Biochemist: The target is a Fido domain-containing protein, with this sequence: MTRYLSLAEFWYLAEHVTGINAATLIKASRVELADSALHAPQAGFGDTDFYPDAYDKAAVLACRIAWNHPLPDGNKRAAWACLLLFIDLNNGSWNDEHPVTDDAVEAMLAVAAREVDEQWFANWLRERVTFRT

The starting minibinder is: DEELIDAYLRKAIASNSSKLPWYFASLVKMDGPESFKLFKKKAKKYGEETNSKIFKKFVKKLLKQ

Backbone model:
Amino acid sequence: MTRYLSLAEFWYLAEHVTGINAATLIKASRVELADSALHAPQAGFGDTDFYPDAYDKAAVLACRIAWNHPLPDGNKRAAWACLLLFIDLNNGSWNDEHPVTDDAVEAMLAVAAREVDEQWFANWLRERVTFRT
Amino acid sequence: DEELIDAYLRKAIASNSSKLPWYFASLVKMDGPESFKLFKKKAKKYGEETNSKIFKKFVKKLLKQ
């Protein structure tokens, strides 16, 4: 069963990413846009899950945070932080032991600039992350 | 941000986690090459001062990159 990030977890991560306390961030942020991005991975209709596998879910989470721009600054880093937590909570691991690569930086820059789409980023993750059942 | 990097490294050591220091390293790398350079420099210093075998192993791997 998939573990999704809460708003509380989002503010905790955003605080660590920016160095700005959560109360101040919330005042300066568009909370509804953060909430929308966090719920996107569980979107569906009836029995149909729009993002059925963990790679699709992880990708939509990161892309929507980066694109929705809920924070005044640090949205790319917040998207990455949320992605890392989502992978960890869902028993994923990086194939190279860790995600610290120039390739990862380039991928997140391309996502943030809208140069690639959600499907591209899901495939990028499929090549680099393994989810255990 | 030097204070944030120090906070990351202290948390990584206190956690004694093999995974958490890599997550912090990746966040700093997303911030830019100058931030990552400072992170590596500070990680080396913290690695020399700590008794954590897990953190020392992380530093050795980090600096080989």
């Amino acid at each position: 069963m998939t573990r999704y990030l809460s708003l509380a977890e989002f503010w905790y991560l955003a605080e660590h990413v920016t160095g700005i306390n959560a109360a101040t961030l919330i005042k300066a942020s568009r909370v509804e846009l953060a909430d929308s991005a966090l719920h996107a991975p569980q979107a569906g209709f009836g029995d149909t899950d729009f993002y059925p596998d963990a790679y699709d879910k992880a990708a939509v989470l990161a892309c929507r945070i980066a694109w929705n721009h809920p924070l005044p600054d640090g949205n790319k880093r917040a998207a990455w932080a949320c992605l890392l937590l989502f992978i960890d909570l869902n028993n994923g691991s990086w194939n190279d032991e860790h995600p610290v690569t120039d390739d990862a930086v380039e991928a997140m820059l391309a996502v943030a600039a809208r140069e690639v789409d959600e499907q591209w980023f899901a495939n990028w993750l499929r090549e680099r992350v393994t989810f255990r059942t | 941000d030097e204070e944030l990097i120090d906070a990351y490294l202290r948390k990584a050591i206190a956690s004694n986690s093999s995974k958490l220091p890599w997550y912090f390293a990746s966040l700093v790398k997303m911030d830019g090459p100058e931030s990552f350079k400072l992170f590596k420099k500070k990680a080396k210093k913290y690695g020399e001062e700590t008794n954590s075998k897990i953190f020392k192993k992380f530093v050795k791997k980090l600096l080989k990159q």

Structural biologist: All the structures and binding outcomes here are computed predictions, with no assay behind them.

Biochemist: What comes of swapping the binder's asparagine 16 to glycine, proline 21 to alanine and tyrosine 23 to phenylalanine?

Structural biologist: A predicted gain, so this mutant becomes the template. Tyr23 lay against the target's Leu84, and Phe23 reaches Ala81 as well. Dropping the hydroxyl may suit that nonpolar patch. Positions 16 and 21 make no lasting target contact before or after, but could affect the binder's fold, so no swap gets sole credit.

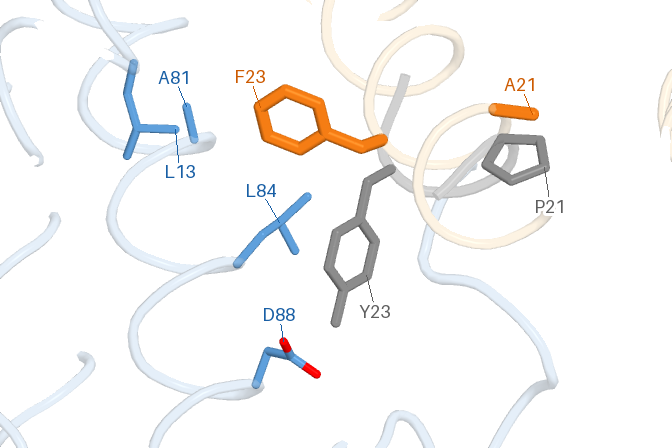
Tyrosine 23 to phenylalanine and proline 21 to alanine near the target's Leu13, Ala81, Leu84 and Asp88, with old side chains gray, new ones orange and target residues blue. Only one of the repeated predictions is pictured each time, with dashes for its possible hydrogen bonds; some don't hold up in repeat predictions, and the text doesn't count them.

Biochemist: How about lysine 11 to phenylalanine, lysine 29 to serine and methionine 30 to glutamate?

Structural biologist: That ranks far lower, with no reliable binding pose. In the template's second helix, Lys29 forms a salt bridge with the target's Asp102, while Met30 nestles against its Trp80, Ala104, Val105 and Met108. Losing the bridge and putting charge among nonpolar groups could both hurt, though the swaps can't be separated.

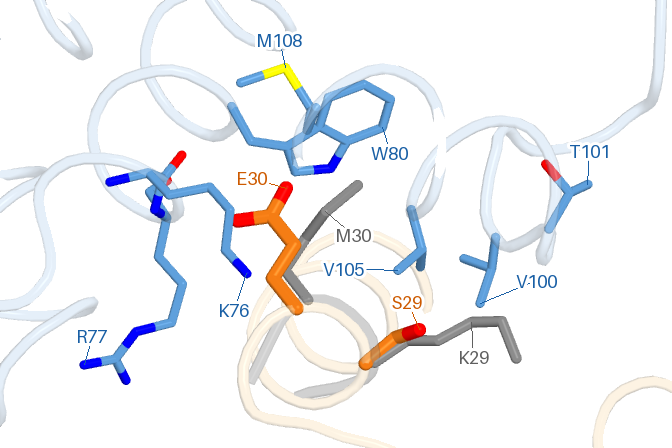
Methionine 30 to glutamate and lysine 29 to serine, laid onto the template's pose near the target's Trp80, Val100, Val105 and Met108.

Biochemist: And aspartate 31 to arginine?

Structural biologist: The ranking is essentially unchanged, and the template stays. Both side chains rest against the target's Arg77. The swap brings like charges together, but long, flexible arginines may be able to hold their tips in solvent.

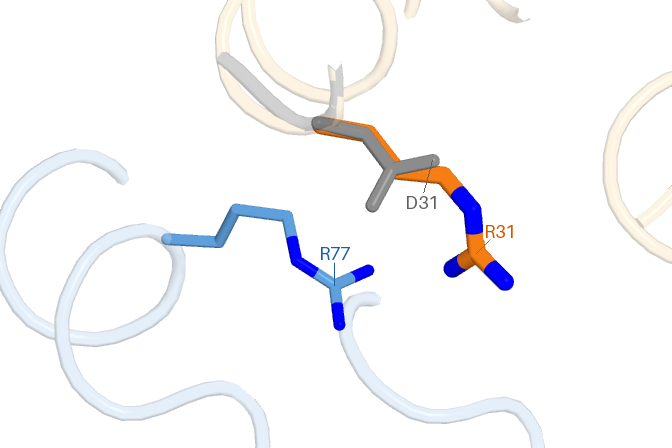
Aspartate 31 to arginine beside the target's Arg77.

Biochemist: What does phenylalanine 24 to tyrosine do?

Structural biologist: It is expected to reduce affinity. Either ring, on the second helix, leans on the target's His16, so the contacts don't explain the loss. Perhaps the added hydroxyl is awkward to accommodate.

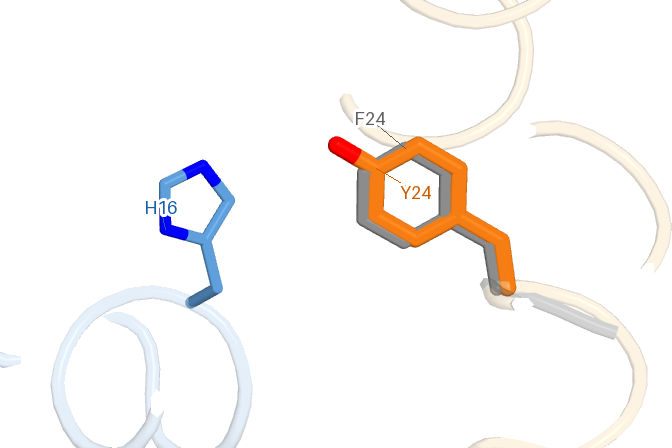
Phenylalanine 24 to tyrosine beside the target's His16.

Biochemist: And its neighbor, alanine 25 to glutamate?

Structural biologist: This mutant ranks lower. Ala25 touches the target's Val100, whereas glutamate meets Thr101. The binder's Trp22 also shifts from Val100 toward Trp80 and Leu84, and its Tyr8 loses the target's His16. A larger, charged side chain seems to disturb how the binder sits.

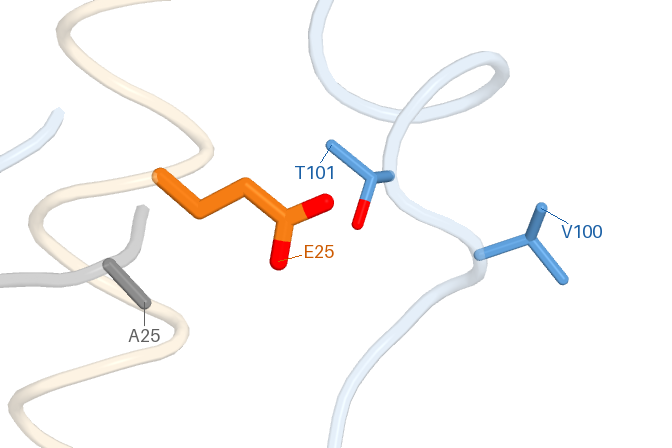
Alanine 25 to glutamate near the target's Val100 and Thr101.

Biochemist: What about alanine 14 to glutamate?

Structural biologist: No real change is predicted. Neither residue at this spot on the first helix keeps in touch with the target, which probably explains why the charge is tolerated.

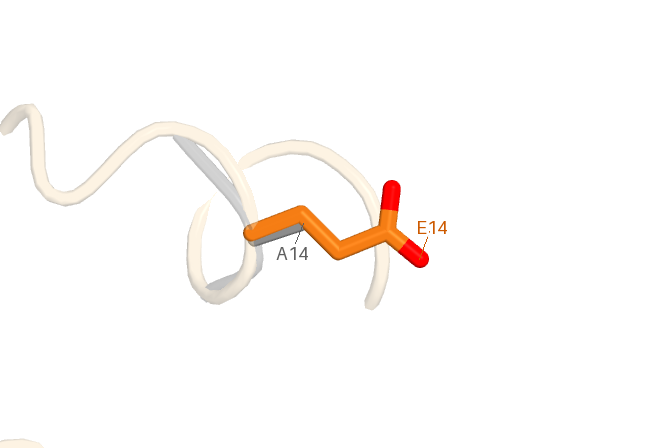
Alanine 14 to glutamate, with no target residue near enough to draw.

Biochemist: Take lysine 19 to arginine, leucine 27 to serine and lysine 29 to isoleucine together.

Structural biologist: The predicted loss is large, and the binder finds no convincing placement. In the template, Lys19 pairs with the target's Asp88, and Leu27 covers its Val17 and Ala81. Arginine keeps the charge, but serine offers little nonpolar surface and Ile29 cannot pair with the target's Asp102. Any of these might contribute.

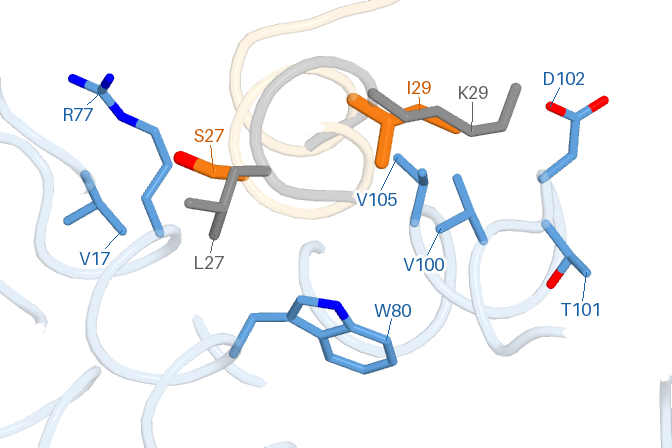
Lysine 29 to isoleucine and leucine 27 to serine near the target's Val17, Trp80, Val100 and Asp102.

Biochemist: What happens with tyrosine 8 to lysine, tryptophan 22 to phenylalanine and phenylalanine 23 to tyrosine?

Structural biologist: Affinity is expected to fall sharply. Lys8 keeps Tyr8's hydrogen bond to the backbone of the target's His16 but loses the ring's packing. Phe22 still meets the target's His98 and Val100, with a smaller ring than tryptophan's. Tyr23 keeps Leu84 but trades Ala81 for Pro99. Poorer aromatic packing is plausible, with the blame unassigned.

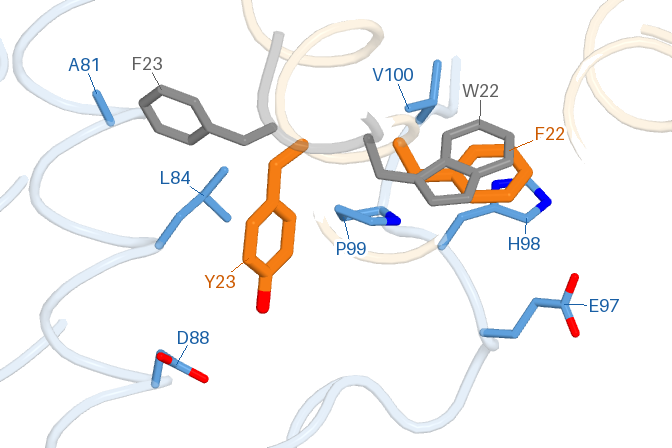
Phenylalanine 23 to tyrosine and tryptophan 22 to phenylalanine near the target's Ala81, Leu84, His98, Pro99 and Val100.

Biochemist: How does lysine 29 to phenylalanine fare alone?

Structural biologist: It ranks lower. Like lysine, the ring lies along the target's Val100, Thr101, Asp102 and Val105, but the salt bridge to Asp102 is gone, and the binder's Ser26 and Met30 lose some packing. Lysine probably suits this site by offering both a nonpolar stem and a charged tip.

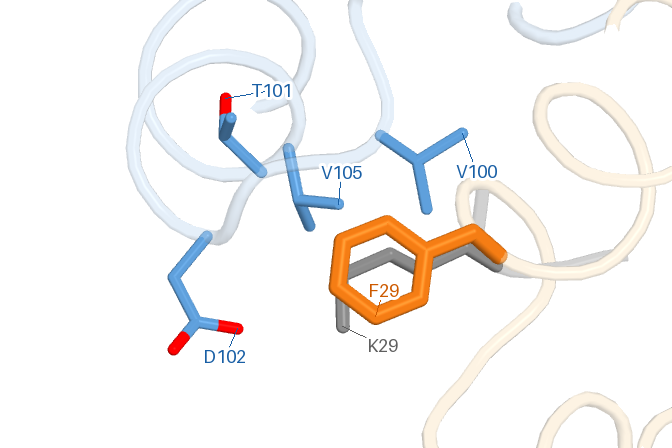
Lysine 29 to phenylalanine beside the target's Val100, Thr101, Asp102 and Val105.

Biochemist: And lysine 11 to histidine, leucine 27 to methionine and lysine 29 to arginine?

Structural biologist: A large predicted loss. Arg29 preserves the salt bridge but no longer packs against the target's Thr101 and Asp102. Met27 keeps the target's Ala81 and loses Val17, while position 11 only grazes the target either way. Shape may matter alongside chemistry, although no swap is isolated here.

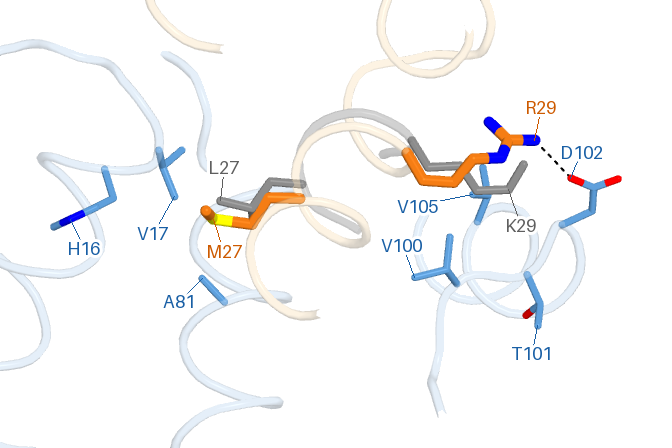
Lysine 29 to arginine and leucine 27 to methionine near the target's Val17, Ala81, Val100 and Asp102.

Biochemist: What about just leucine 27 to arginine?

Structural biologist: It ranks much lower, and no dependable pose emerges. Leucine fits against the target's nonpolar Val17 and Ala81. Arginine would bring bulk and positive charge there, close to the target's Arg77, so I infer that the site prefers a compact hydrophobic group.

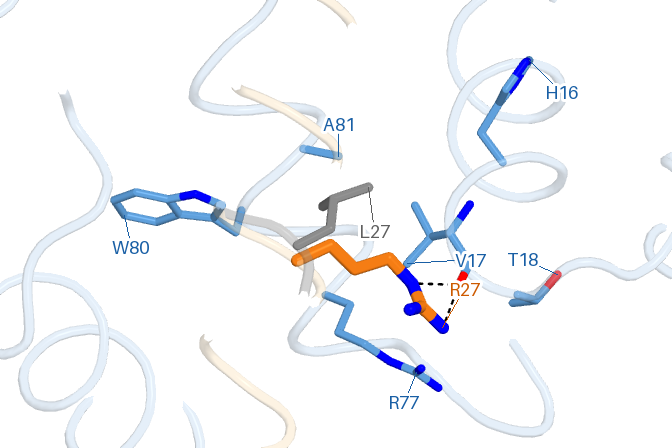
Leucine 27 to arginine near the target's Val17, Arg77, Trp80 and Ala81.

Biochemist: And serine 26 to glycine?

Structural biologist: That is expected to reduce affinity greatly. Ser26 sits against the target's Trp80 and hydrogen-bonds to it, while glycine merely brushes Val100. The binder's Tyr8 and Phe24 also come away from the target's His16. The serine may set the helix's position, and glycine's flexibility could loosen the helix itself.

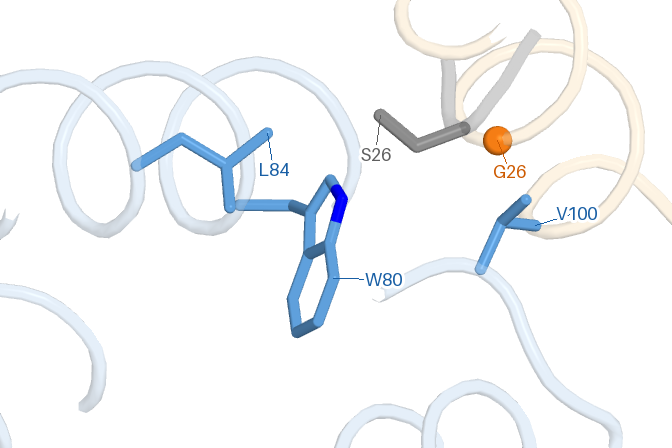
Serine 26 to glycine near the target's Trp80, Leu84 and Val100.

Biochemist: Consider leucine 4 to phenylalanine, lysine 19 to isoleucine and phenylalanine 24 to leucine.

Structural biologist: This mutant ranks far below the template, and its placement is uncertain. Leu4 only skims the target from His16 to Gly19. Ile19 cannot keep the salt bridge to the target's Asp88, and Leu24 removes a ring that lay on its His16. Those are plausible costs, but their shares are unknown.

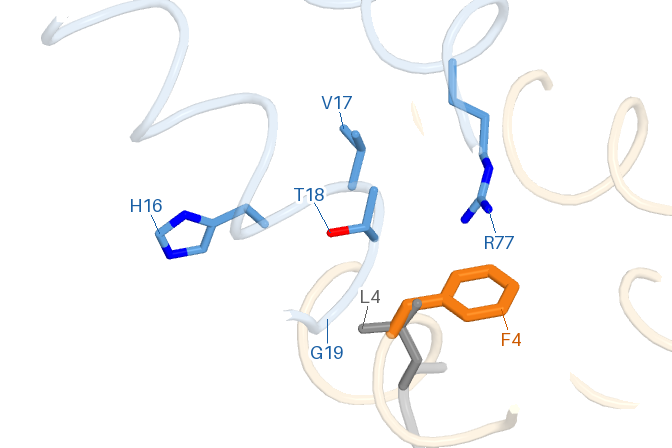
Leucine 4 to phenylalanine near the target's His16, Val17, Thr18 and Gly19.

Biochemist: What of tryptophan 22 to asparagine, serine 26 to tyrosine and aspartate 31 to glutamine?

Structural biologist: A steep predicted loss, without a trustworthy pose. Asparagine lacks the broad ring that covered the target's His98 and Val100, and tyrosine may crowd its Trp80 where serine fitted. Since position 31 tolerated arginine, I suspect the other two swaps more.

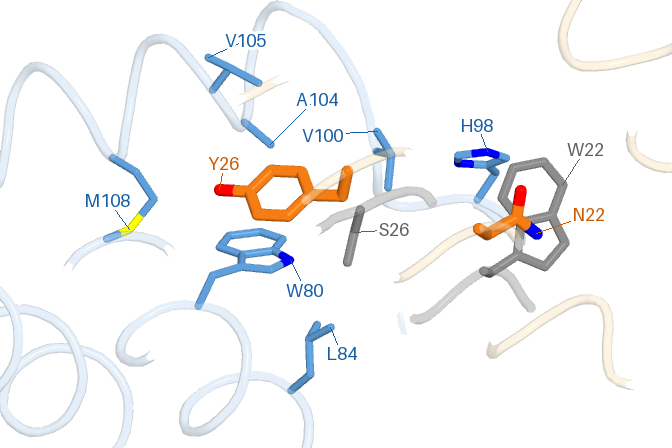
Serine 26 to tyrosine and tryptophan 22 to asparagine near the target's Trp80, Leu84, His98 and Val100.

Biochemist: How does leucine 4 to glutamine do?

Structural biologist: It ranks about level, so the template stands. Near the start of the first helix, glutamine replaces leucine's glancing contacts with hydrogen bonds to the backbone of the target's His16 and Val17. At an exposed edge, such bonds may do little more than replace those to water.

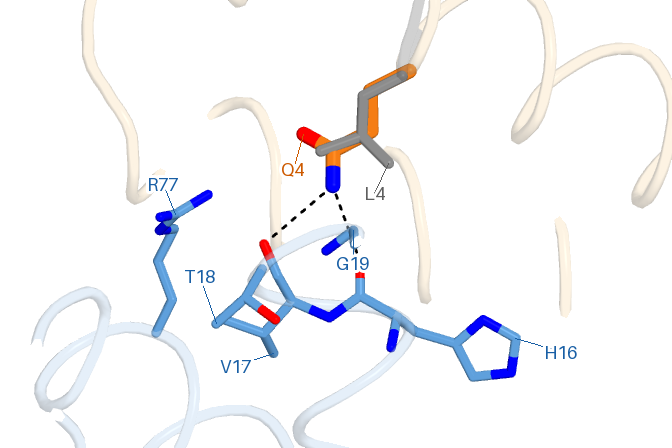
Leucine 4 to glutamine near the target's His16, Val17, Thr18 and Gly19.

Biochemist: And glutamine 65 to leucine?

Structural biologist: It is expected to enhance affinity, and this mutant is the new template. At the binder's C terminus, glutamine hydrogen-bonded to the target's His98. Leucine instead packs against both His98 and Val100, the loop residues that the binder's Trp22 also contacts. Covering more of that surface apparently outweighs the lost bond.

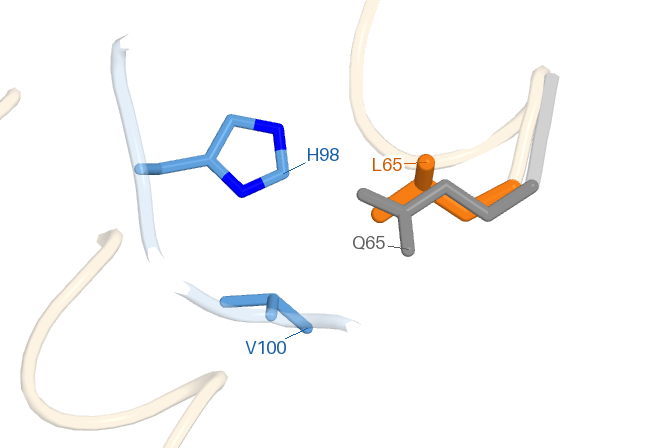
Glutamine 65 to leucine beside the target's His98 and Val100.

Biochemist: What about leucine 4 to isoleucine?

Structural biologist: Predicted affinity holds about steady, and the swap isn't kept. Isoleucine settles against the target's Gly19, where leucine only skimmed the stretch from His16 to Gly19. As with glutamine, this peripheral contact seems to count for little.

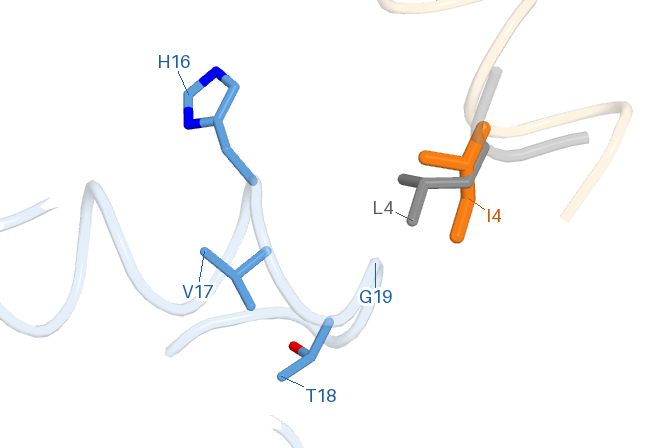
Leucine 4 to isoleucine near the target's His16, Val17, Thr18 and Gly19.

Biochemist: And lysine 11 to glutamate?

Structural biologist: It ranks higher and becomes the template. From the first helix, Lys11 in the preceding template and now Glu11 both hydrogen-bond to the target's His16, so contacts alone don't explain the gain. A carboxylate may be a better partner for histidine, or may ease repulsion within this lysine-rich binder.

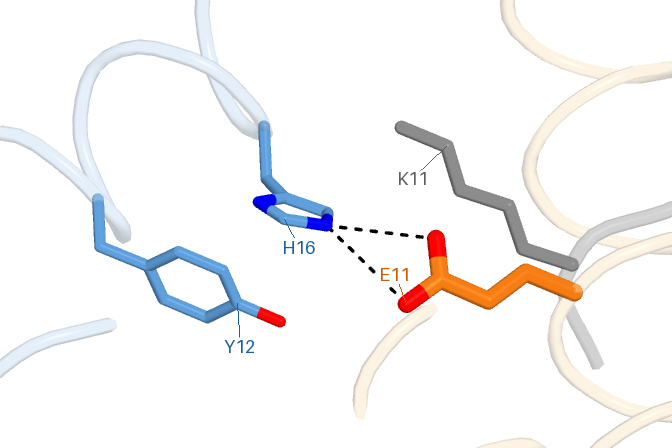
Lysine 11 to glutamate near the target's Tyr12 and His16.

Biochemist: Which design comes out best overall?

Structural biologist: That one, which ranks far above the start and has a confidently predicted interface. It carries Glu11, Gly16, Ala21, Phe23 and Leu65: DEELIDAYLREAIASGSSKLAWFFASLVKMDGPESFKLFKKKAKKYGEETNSKIFKKFVKKLLKL

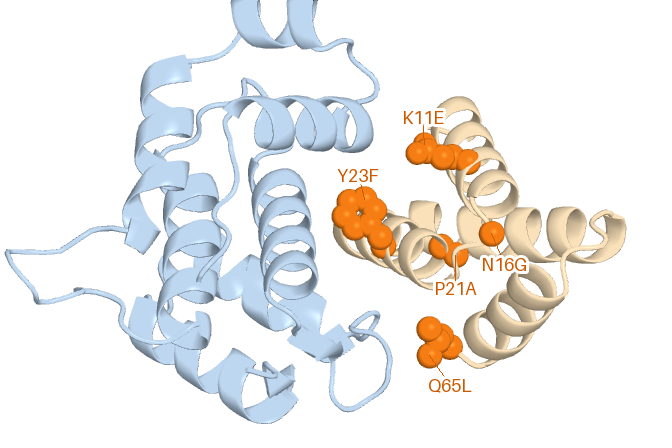
The whole final complex, with the target pale blue, the binder pale orange and side chains that differ from the start as orange spheres.

Biochemist: So what does this target want from a binder?

Structural biologist: The predictions favor a second helix that lays nonpolar side chains across the target: Phe23 on Leu13, Ala81 and Leu84, Leu27 on Val17 and Ala81, and Met30 on Trp80, Ala104, Val105 and Met108. Among them belongs small, polar Ser26, bonded to the target's Trp80. The binder's Trp22 and Leu65 cover His98 and Val100, while its Tyr8, Glu11 and Phe24 gather around His16.

Around that core, the favored design pairs its Lys19, Lys29 and Lys61 with the target's Asp88, Asp102 and Glu97, and its Asp31 with Arg77, though position 31 tolerates a charge reversal. Positions 4 and 14 also accept some change. Single swaps give the clearest support for Ala25, Phe24, Ser26, Leu27, Lys29, Leu65 and Glu11; the other preferences rest on contacts or combined swaps.

The predictions disfavor arginine at 27 and glycine at 26 most strongly among single swaps, followed by a hydroxyl on the ring at 24, glutamate at 25 and trading Lys29's charge for a ring.